# Substitutions in a minibinder against a bacterial nucleotidyltransferase domain

The target was a bacterial protein containing a nucleotidyltransferase domain. Its site was largely helical, with neighbouring strands and loops, and offered a mixture of nonpolar, aromatic and charged side chains. The binder was a helical protein of 66 residues.

Target sequence: MEAEDPAELIEKIRQCCSREQAILAAYIFGSGAAGRMRATSDVDVAVWVAPEHEDDFPFLAFAADLDRECRRTVDLVLLNRAGELLKYQVRRHGRLIFERDPRRRRQFEVSSRKRFEDFLYLHKRYMRKVL

Starting binder: SDEEIFYLIAKELVDQGYDEGNKPKVIKSYIAGLVELGVISEDQIEKATELLSKAFERVLEERANQ

Predicted starting complex, target first:
């Protein structure tokens, strides 16, 4: 199987996201964000949904839609419930591929950066104890 | 306890949907992130990986037994 065109893969993901009104932003990250896609590589996708829909977002159904449309395994992450390191990695190394509400996305990112500083302080402190 | 942080990290990862199928990739990525941020040094990678892997296995066993 030949490697799929990254732009075509991104467009499929974007179209899936557009059908879900709860999704405010989506990112591709990992090897896909760095442009190092192989035909058999998993694709890492992170979505941020409107907070008011976090509890009723159909995560498993949406993941299945992505797998089917992309014809490969898509590793889906719900950023609303992700840990601070993963949020940092997506913010730092990921690529924004879909966005419905730029203002709310920017507010989410600012808030995430503030929480990340607490994460660093606590993790440096506690990991020194065990390592 | 001193190892509680790795258990909490593992719980968070399993809650996000990671499992045995993607465990090596997830652990490697998480540990690499900690090195990038200076939270751990490169000479601590092996021990940190061991502790997170054990925590991951513990969480998965607990969820399977519920």

All structures and changes in binding described here came from computation, and none was checked by experiment. Each mutant was built from and compared with the baseline, the best design up to that point.

## Gly33 to Ala

Gly33, in the binder's second helix, only grazed target Leu85 and Gln89. Replacing it with alanine was disfavored by the calculation. The mutant could not be placed reliably on the target, so the cause remained unclear.

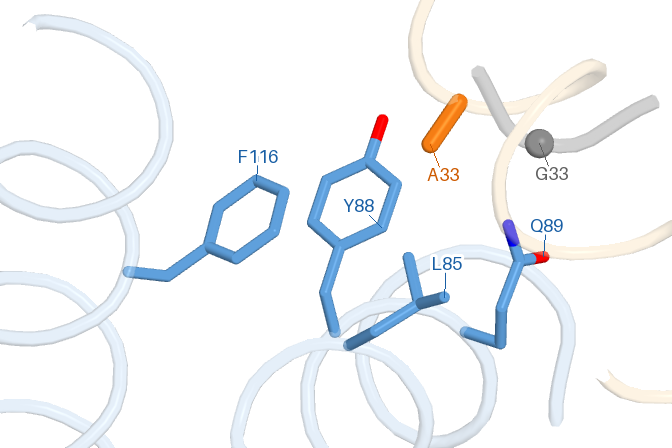
Gly33 to Ala near Leu85, Tyr88, Gln89 and Phe116, with the old side chain gray, the new one orange and target residues blue. Only one of the repeated predictions is pictured each time, with dashes for its possible hydrogen bonds; the discussion ignores those that don't recur across predictions.

## Ile40 to Glu

Ile40, in a binder loop, rested against target Met127 and Leu131. Glutamate here was predicted to impair binding. No dependable model of the complex emerged, but a charge would plausibly be costly beside these nonpolar side chains.

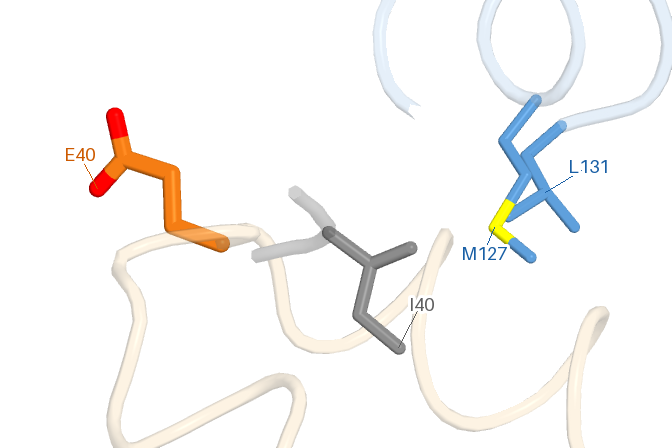
Ile40 to Glu, overlaid on the baseline pose, near target Met127 and Leu131.

## Leu34 to Tyr

Leu34, in the second helix, touched target Leu85. The tyrosine mutant was far superior by the score and became the baseline. Tyr34 kept Leu85, reached target Met127 and hydrogen-bonded to target His123. Its length and polar tip probably let it bridge these residues, outweighing contacts lost by binder Lys47 and Ala48 at the target's C-terminal end.

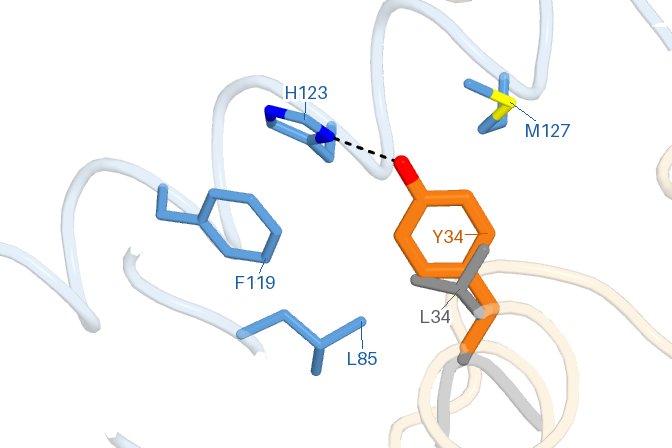
Leu34 to Tyr with target Leu85, Phe119, His123 and Met127.

## Ile5 to Gln

Ile5, in the first helix, lay against target His123, Tyr126 and Met127. Glutamine was expected to reduce affinity sharply. Gln5 retained only Tyr126, although binder Asp2 gained a backbone hydrogen bond with that residue. A flexible amide apparently covered this patch less well than a branched hydrocarbon.

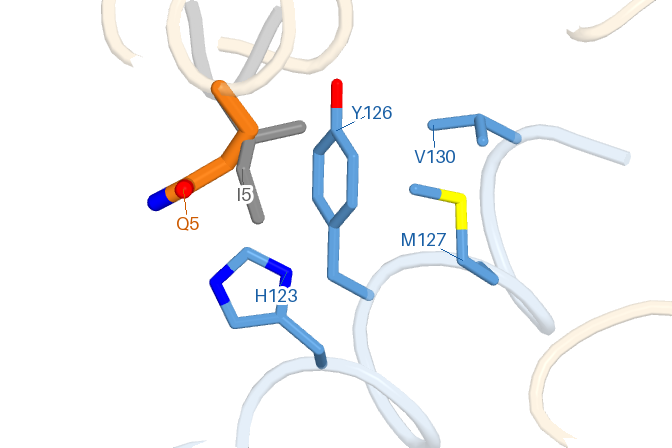
Ile5 to Gln with target His123, Tyr126, Met127 and Val130.

## Tyr30 to Trp and Ala48 to Lys

Tyr30, in the second helix, contacted target Leu85, while Ala48, in the third, just brushed target Leu131. Introducing tryptophan and lysine, respectively, was predicted to be strongly deleterious. The complex could not be modelled with confidence. Extra bulk or the new charge might have been responsible, but neither substitution was tested alone.

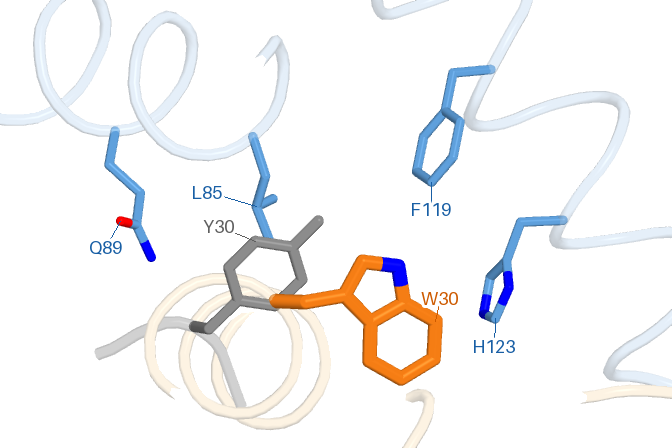
Tyr30 to Trp near target Leu85, Gln89, Phe119 and His123.

## Ser29 to Leu

Ser29, in the second helix, formed a backbone hydrogen bond with target Gln89. Leucine was predicted to be neutral and was not carried forward. The bond survived, as a main-chain interaction can when the side chain changes. Leu29 added packing against Gln89, and binder Glu36 engaged target Tyr88, without any clear net gain.

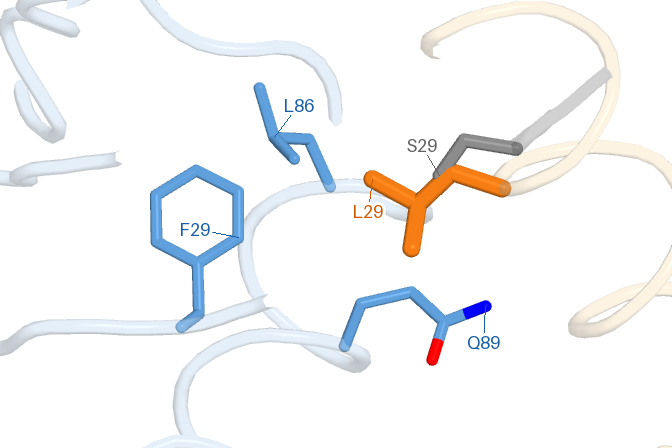
Ser29 to Leu with target Phe29, Leu86 and Gln89.

## Glu12 to Leu and Gln44 to Phe

Glu12, in the first helix, touched target Gly83 and hydrogen-bonded to its backbone. Gln44, in the third, lay on target Leu131. The calculation heavily disfavored the mutant with leucine and phenylalanine at these positions, and found no trustworthy arrangement for it. Leucine cannot make glutamate's hydrogen bond, but the effects of the substitutions could not be separated.

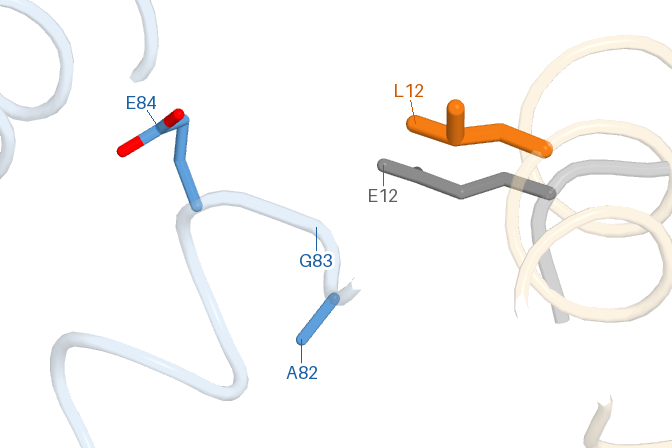
Glu12 to Leu, overlaid on the baseline pose, near target Ala82, Gly83 and Glu84.

## Gln44 to Tyr

Binder Gln44, the neighbour of target Leu131, was next changed alone, to tyrosine. This was predicted to impair binding severely, and the placement was again uncertain. An aromatic ring may fit poorly here, which could also account for the preceding double mutant.

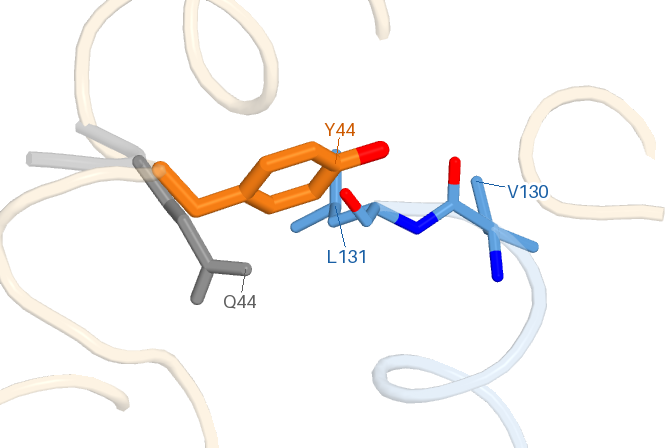
Gln44 to Tyr, overlaid on the baseline pose, near target Val130 and Leu131.

## Gln16 to Val

Gln16, in the first helix, contacted target Ala82. Valine was expected to enhance affinity, and this mutant became the baseline. Val16 nestled among target Val77, Arg81, Ala82 and Leu86 and made a backbone-to-backbone hydrogen bond with target Leu78. Binder Tyr18 also reached Val77. The compact, nonpolar side chain probably let this part of the binder settle closer to the target's strand.

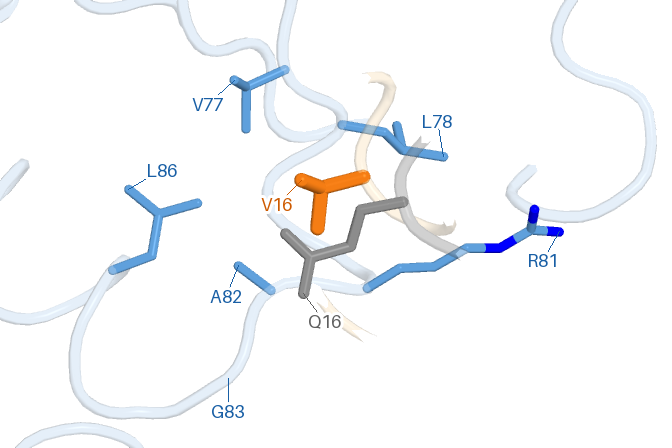
Gln16 to Val with target Val77, Leu78, Arg81, Ala82, Gly83 and Leu86.

## Ile9 to Arg

Ile9, in the first helix, had no consistent contact with the target. The arginine mutant was markedly inferior by the score. Its position on the target was unresolved, and the contacts offered no explanation.

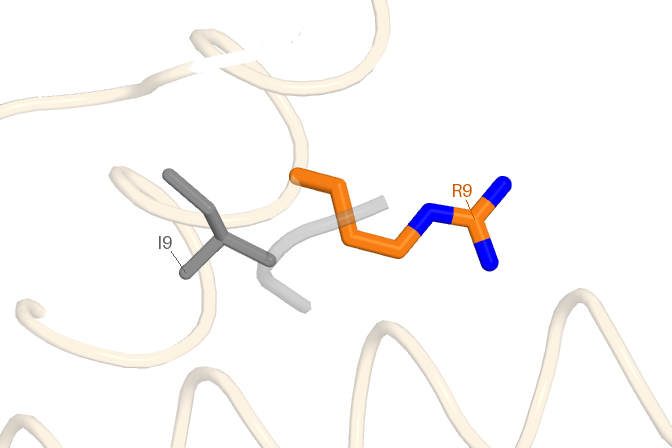
Ile9 to Arg, overlaid on the baseline pose, with no target residue near enough to be drawn.

## Leu37 to Arg

Leu37, in the second helix, sat against target Tyr88, Phe116 and Leu120. Arginine was predicted to be highly deleterious. No reliable complex was obtained. The likely difficulty was a charged group entering a hydrophobic patch, where it would lose its surrounding water with little compensation.

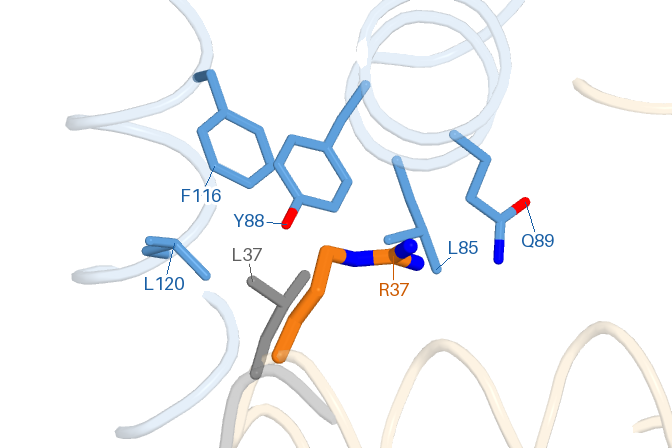
Leu37 to Arg, overlaid on the baseline pose, near target Leu85, Tyr88, Gln89, Phe116 and Leu120.

## Tyr34 to Phe

In this baseline, binder Tyr34 contacted target Leu85, Phe119 and Met127 and hydrogen-bonded to target His123. Phenylalanine, which lacks only the hydroxyl, was expected to reduce affinity greatly. Phe34 still touched all these residues but could not form the hydrogen bond, suggesting that the hydroxyl mattered a great deal.

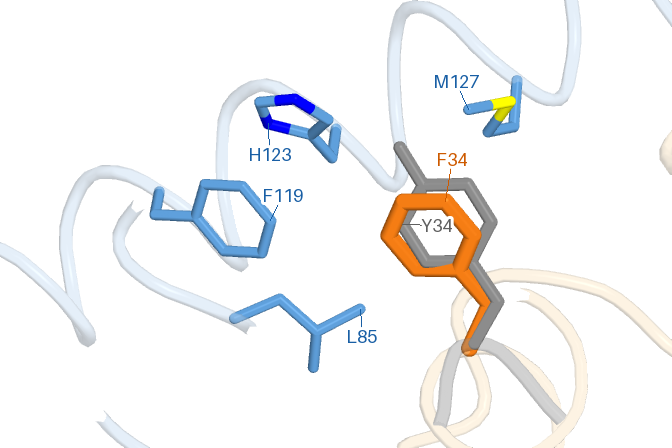
Tyr34 to Phe with target Leu85, Phe119, His123 and Met127.

## Gly33 to His

Binder Gly33, still only lightly touching target Leu85 and Gln89, was changed to histidine. The calculation strongly disfavored this mutant. His33 packed against both residues, but binder Ser29 lost its backbone hydrogen bond with Gln89. The ring may have wedged the helices apart.

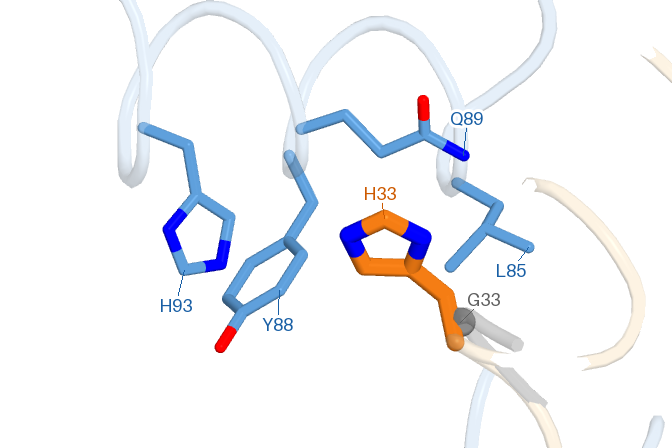
Gly33 to His with target Leu85, Tyr88, Gln89 and His93.

## Tyr34 to Thr

Binder Tyr34, spanning target Leu85, Phe119, His123 and Met127, was changed to threonine. Binding was predicted to be greatly impaired, and the mutant found no convincing position. Threonine has a hydroxyl but is probably too short to carry it to His123 or fill the ring's space.

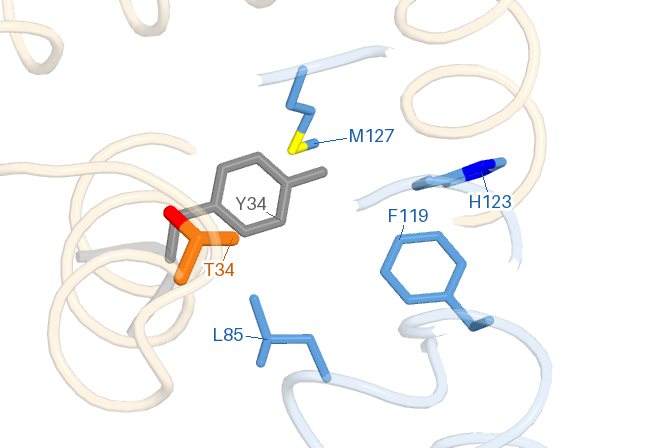
Tyr34 to Thr near target Leu85, Phe119, His123 and Met127.

## Ile9 to Arg and Gly33 to Ala

Arginine and alanine were next introduced together, replacing binder Ile9, which lacked stable target contacts, and Gly33, which skimmed target Leu85 and Gln89. The pair was predicted to be beneficial, and both entered the baseline.

Ala33 packed against Leu85 and Gln89, while Arg9 only brushed target Phe119 and His123. Binder Glu36 gained a hydrogen bond to target Tyr88, and binder Leu37 a backbone hydrogen bond with target Lys124. Tyr34 shifted its packing from Phe119 and Met127 to His123, which binder Val39 no longer touched.

Each substitution had been disfavored alone. Arg9 had been tested on this same baseline, so adding Ala33 made the difference in its presence, perhaps by filling a small gap. Ala33 alone had been tested only before Tyr34 and Val16 arrived, so whether it needed Arg9 remained unknown.

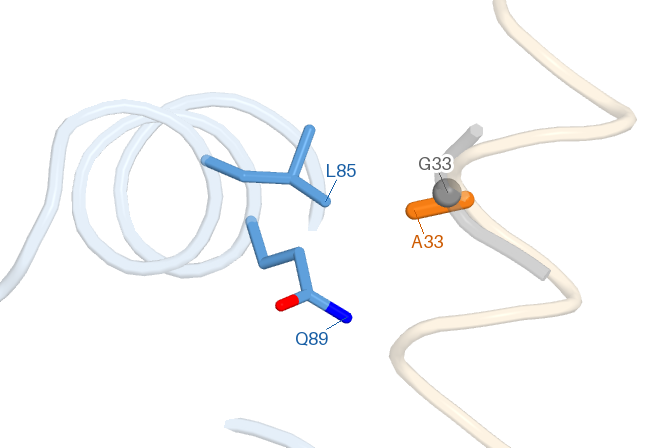
Gly33 to Ala with target Leu85 and Gln89.

## Asn22 to Thr

Asn22, in a binder loop, touched and hydrogen-bonded to target Asp75. Threonine left the score essentially unchanged and was not kept. Thr22 scarcely reached Asp75, and binder Glu36 lost its bond to target Tyr88. Neither hydrogen bond therefore seemed essential.

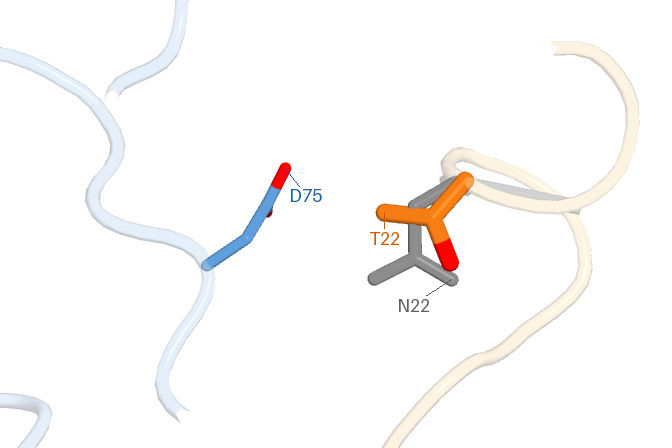
Asn22 to Thr with target Asp75.

## Ala33 to Gln

Binder Ala33 lay against target Leu85 and Gln89. The glutamine mutant was inferior by the score. Gln33 kept both contacts and hydrogen-bonded to target His93, while binder Glu36 lost its bond to target Tyr88. Accommodating a longer side chain probably cost more than the new bond returned.

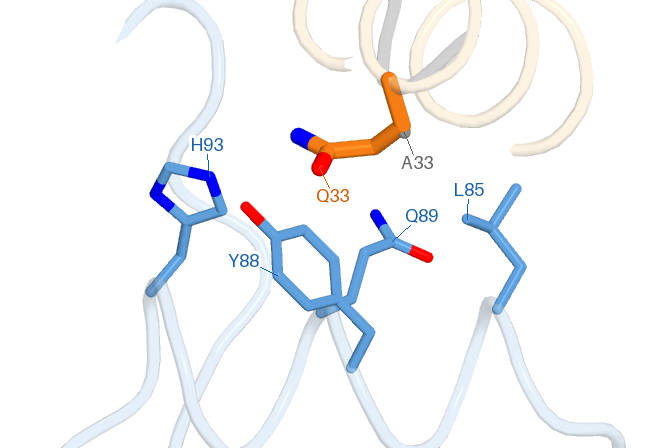
Ala33 to Gln with target Leu85, Tyr88, Gln89 and His93.

## Glu12 to Ser

Binder Glu12 rested on Gly83 in a target loop. Serine was expected to reduce affinity. Ser12 made no lasting target contact, presumably because it was too short to reach the loop.

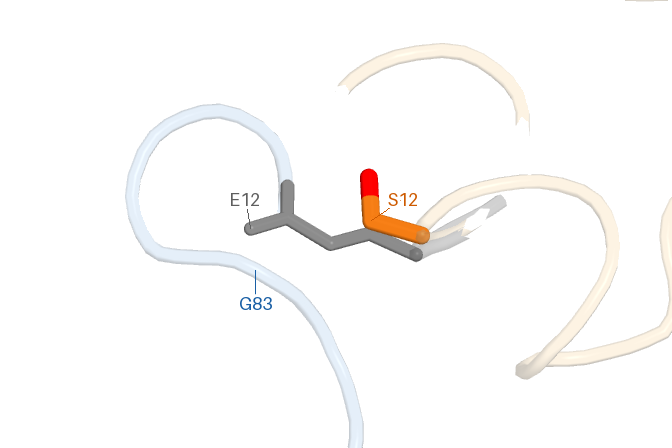
Glu12 to Ser with target Gly83.

## Ala33 to Tyr

Binder Ala33, beside target Leu85 and Gln89, was changed to tyrosine. This was predicted to be severely deleterious. Tyr33 additionally touched target Tyr88 and His93, but hydrogen bonds from binder Ser29 to Gln89 and binder Glu36 to His93 disappeared. As with histidine, the ring seemed to gain contacts at its neighbours' expense.

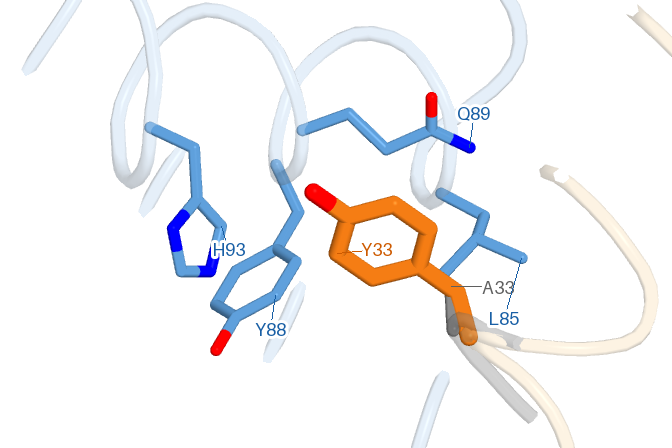
Ala33 to Tyr with target Leu85, Tyr88, Gln89 and His93.

## The resulting design

The best design carried Ile9 to Arg, Gln16 to Val, Gly33 to Ala and Leu34 to Tyr. It was far superior to the start by the score, and its interface was modelled with confidence.

Final binder: SDEEIFYLRAKELVDVGYDEGNKPKVIKSYIAAYVELGVISEDQIEKATELLSKAFERVLEERANQ

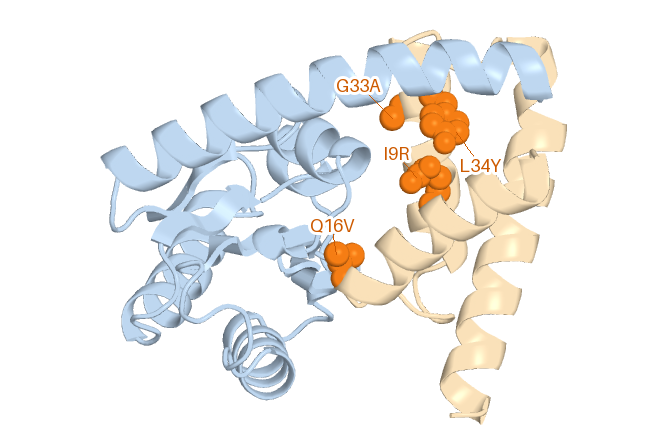
The whole final complex, with the target pale blue, the binder pale orange and side chains that differ from the start as orange spheres.

## What this target wants from a binder

The predictions favored an interface centred on the binder's second helix. Position 34 called for tyrosine, with a ring against target Leu85 and a hydroxyl reaching target His123. Position 37 suited leucine against target Tyr88, Phe116 and Leu120. Position 33 did best with alanine, though only in the company of Arg9, Val16 and Tyr34.

In the binder's first helix, the calculations preferred nonpolar, branched side chains at position 5, over target Tyr126 and Met127, and at position 16, beside target Val77 and Ala82. Glutamate at position 12 was favored over serine for reaching target Gly83. Binder Lys25 formed salt bridges with target Asp44 and Asp75, but its importance was never tested. Binder positions 22 and 29 each tolerated the substitution tried.

The predictions argued against charge at binder positions 37 and 40, glutamine at 5, aromatic rings at 44, and bulky side chains at 33, where extra contacts came with the loss of neighbouring hydrogen bonds.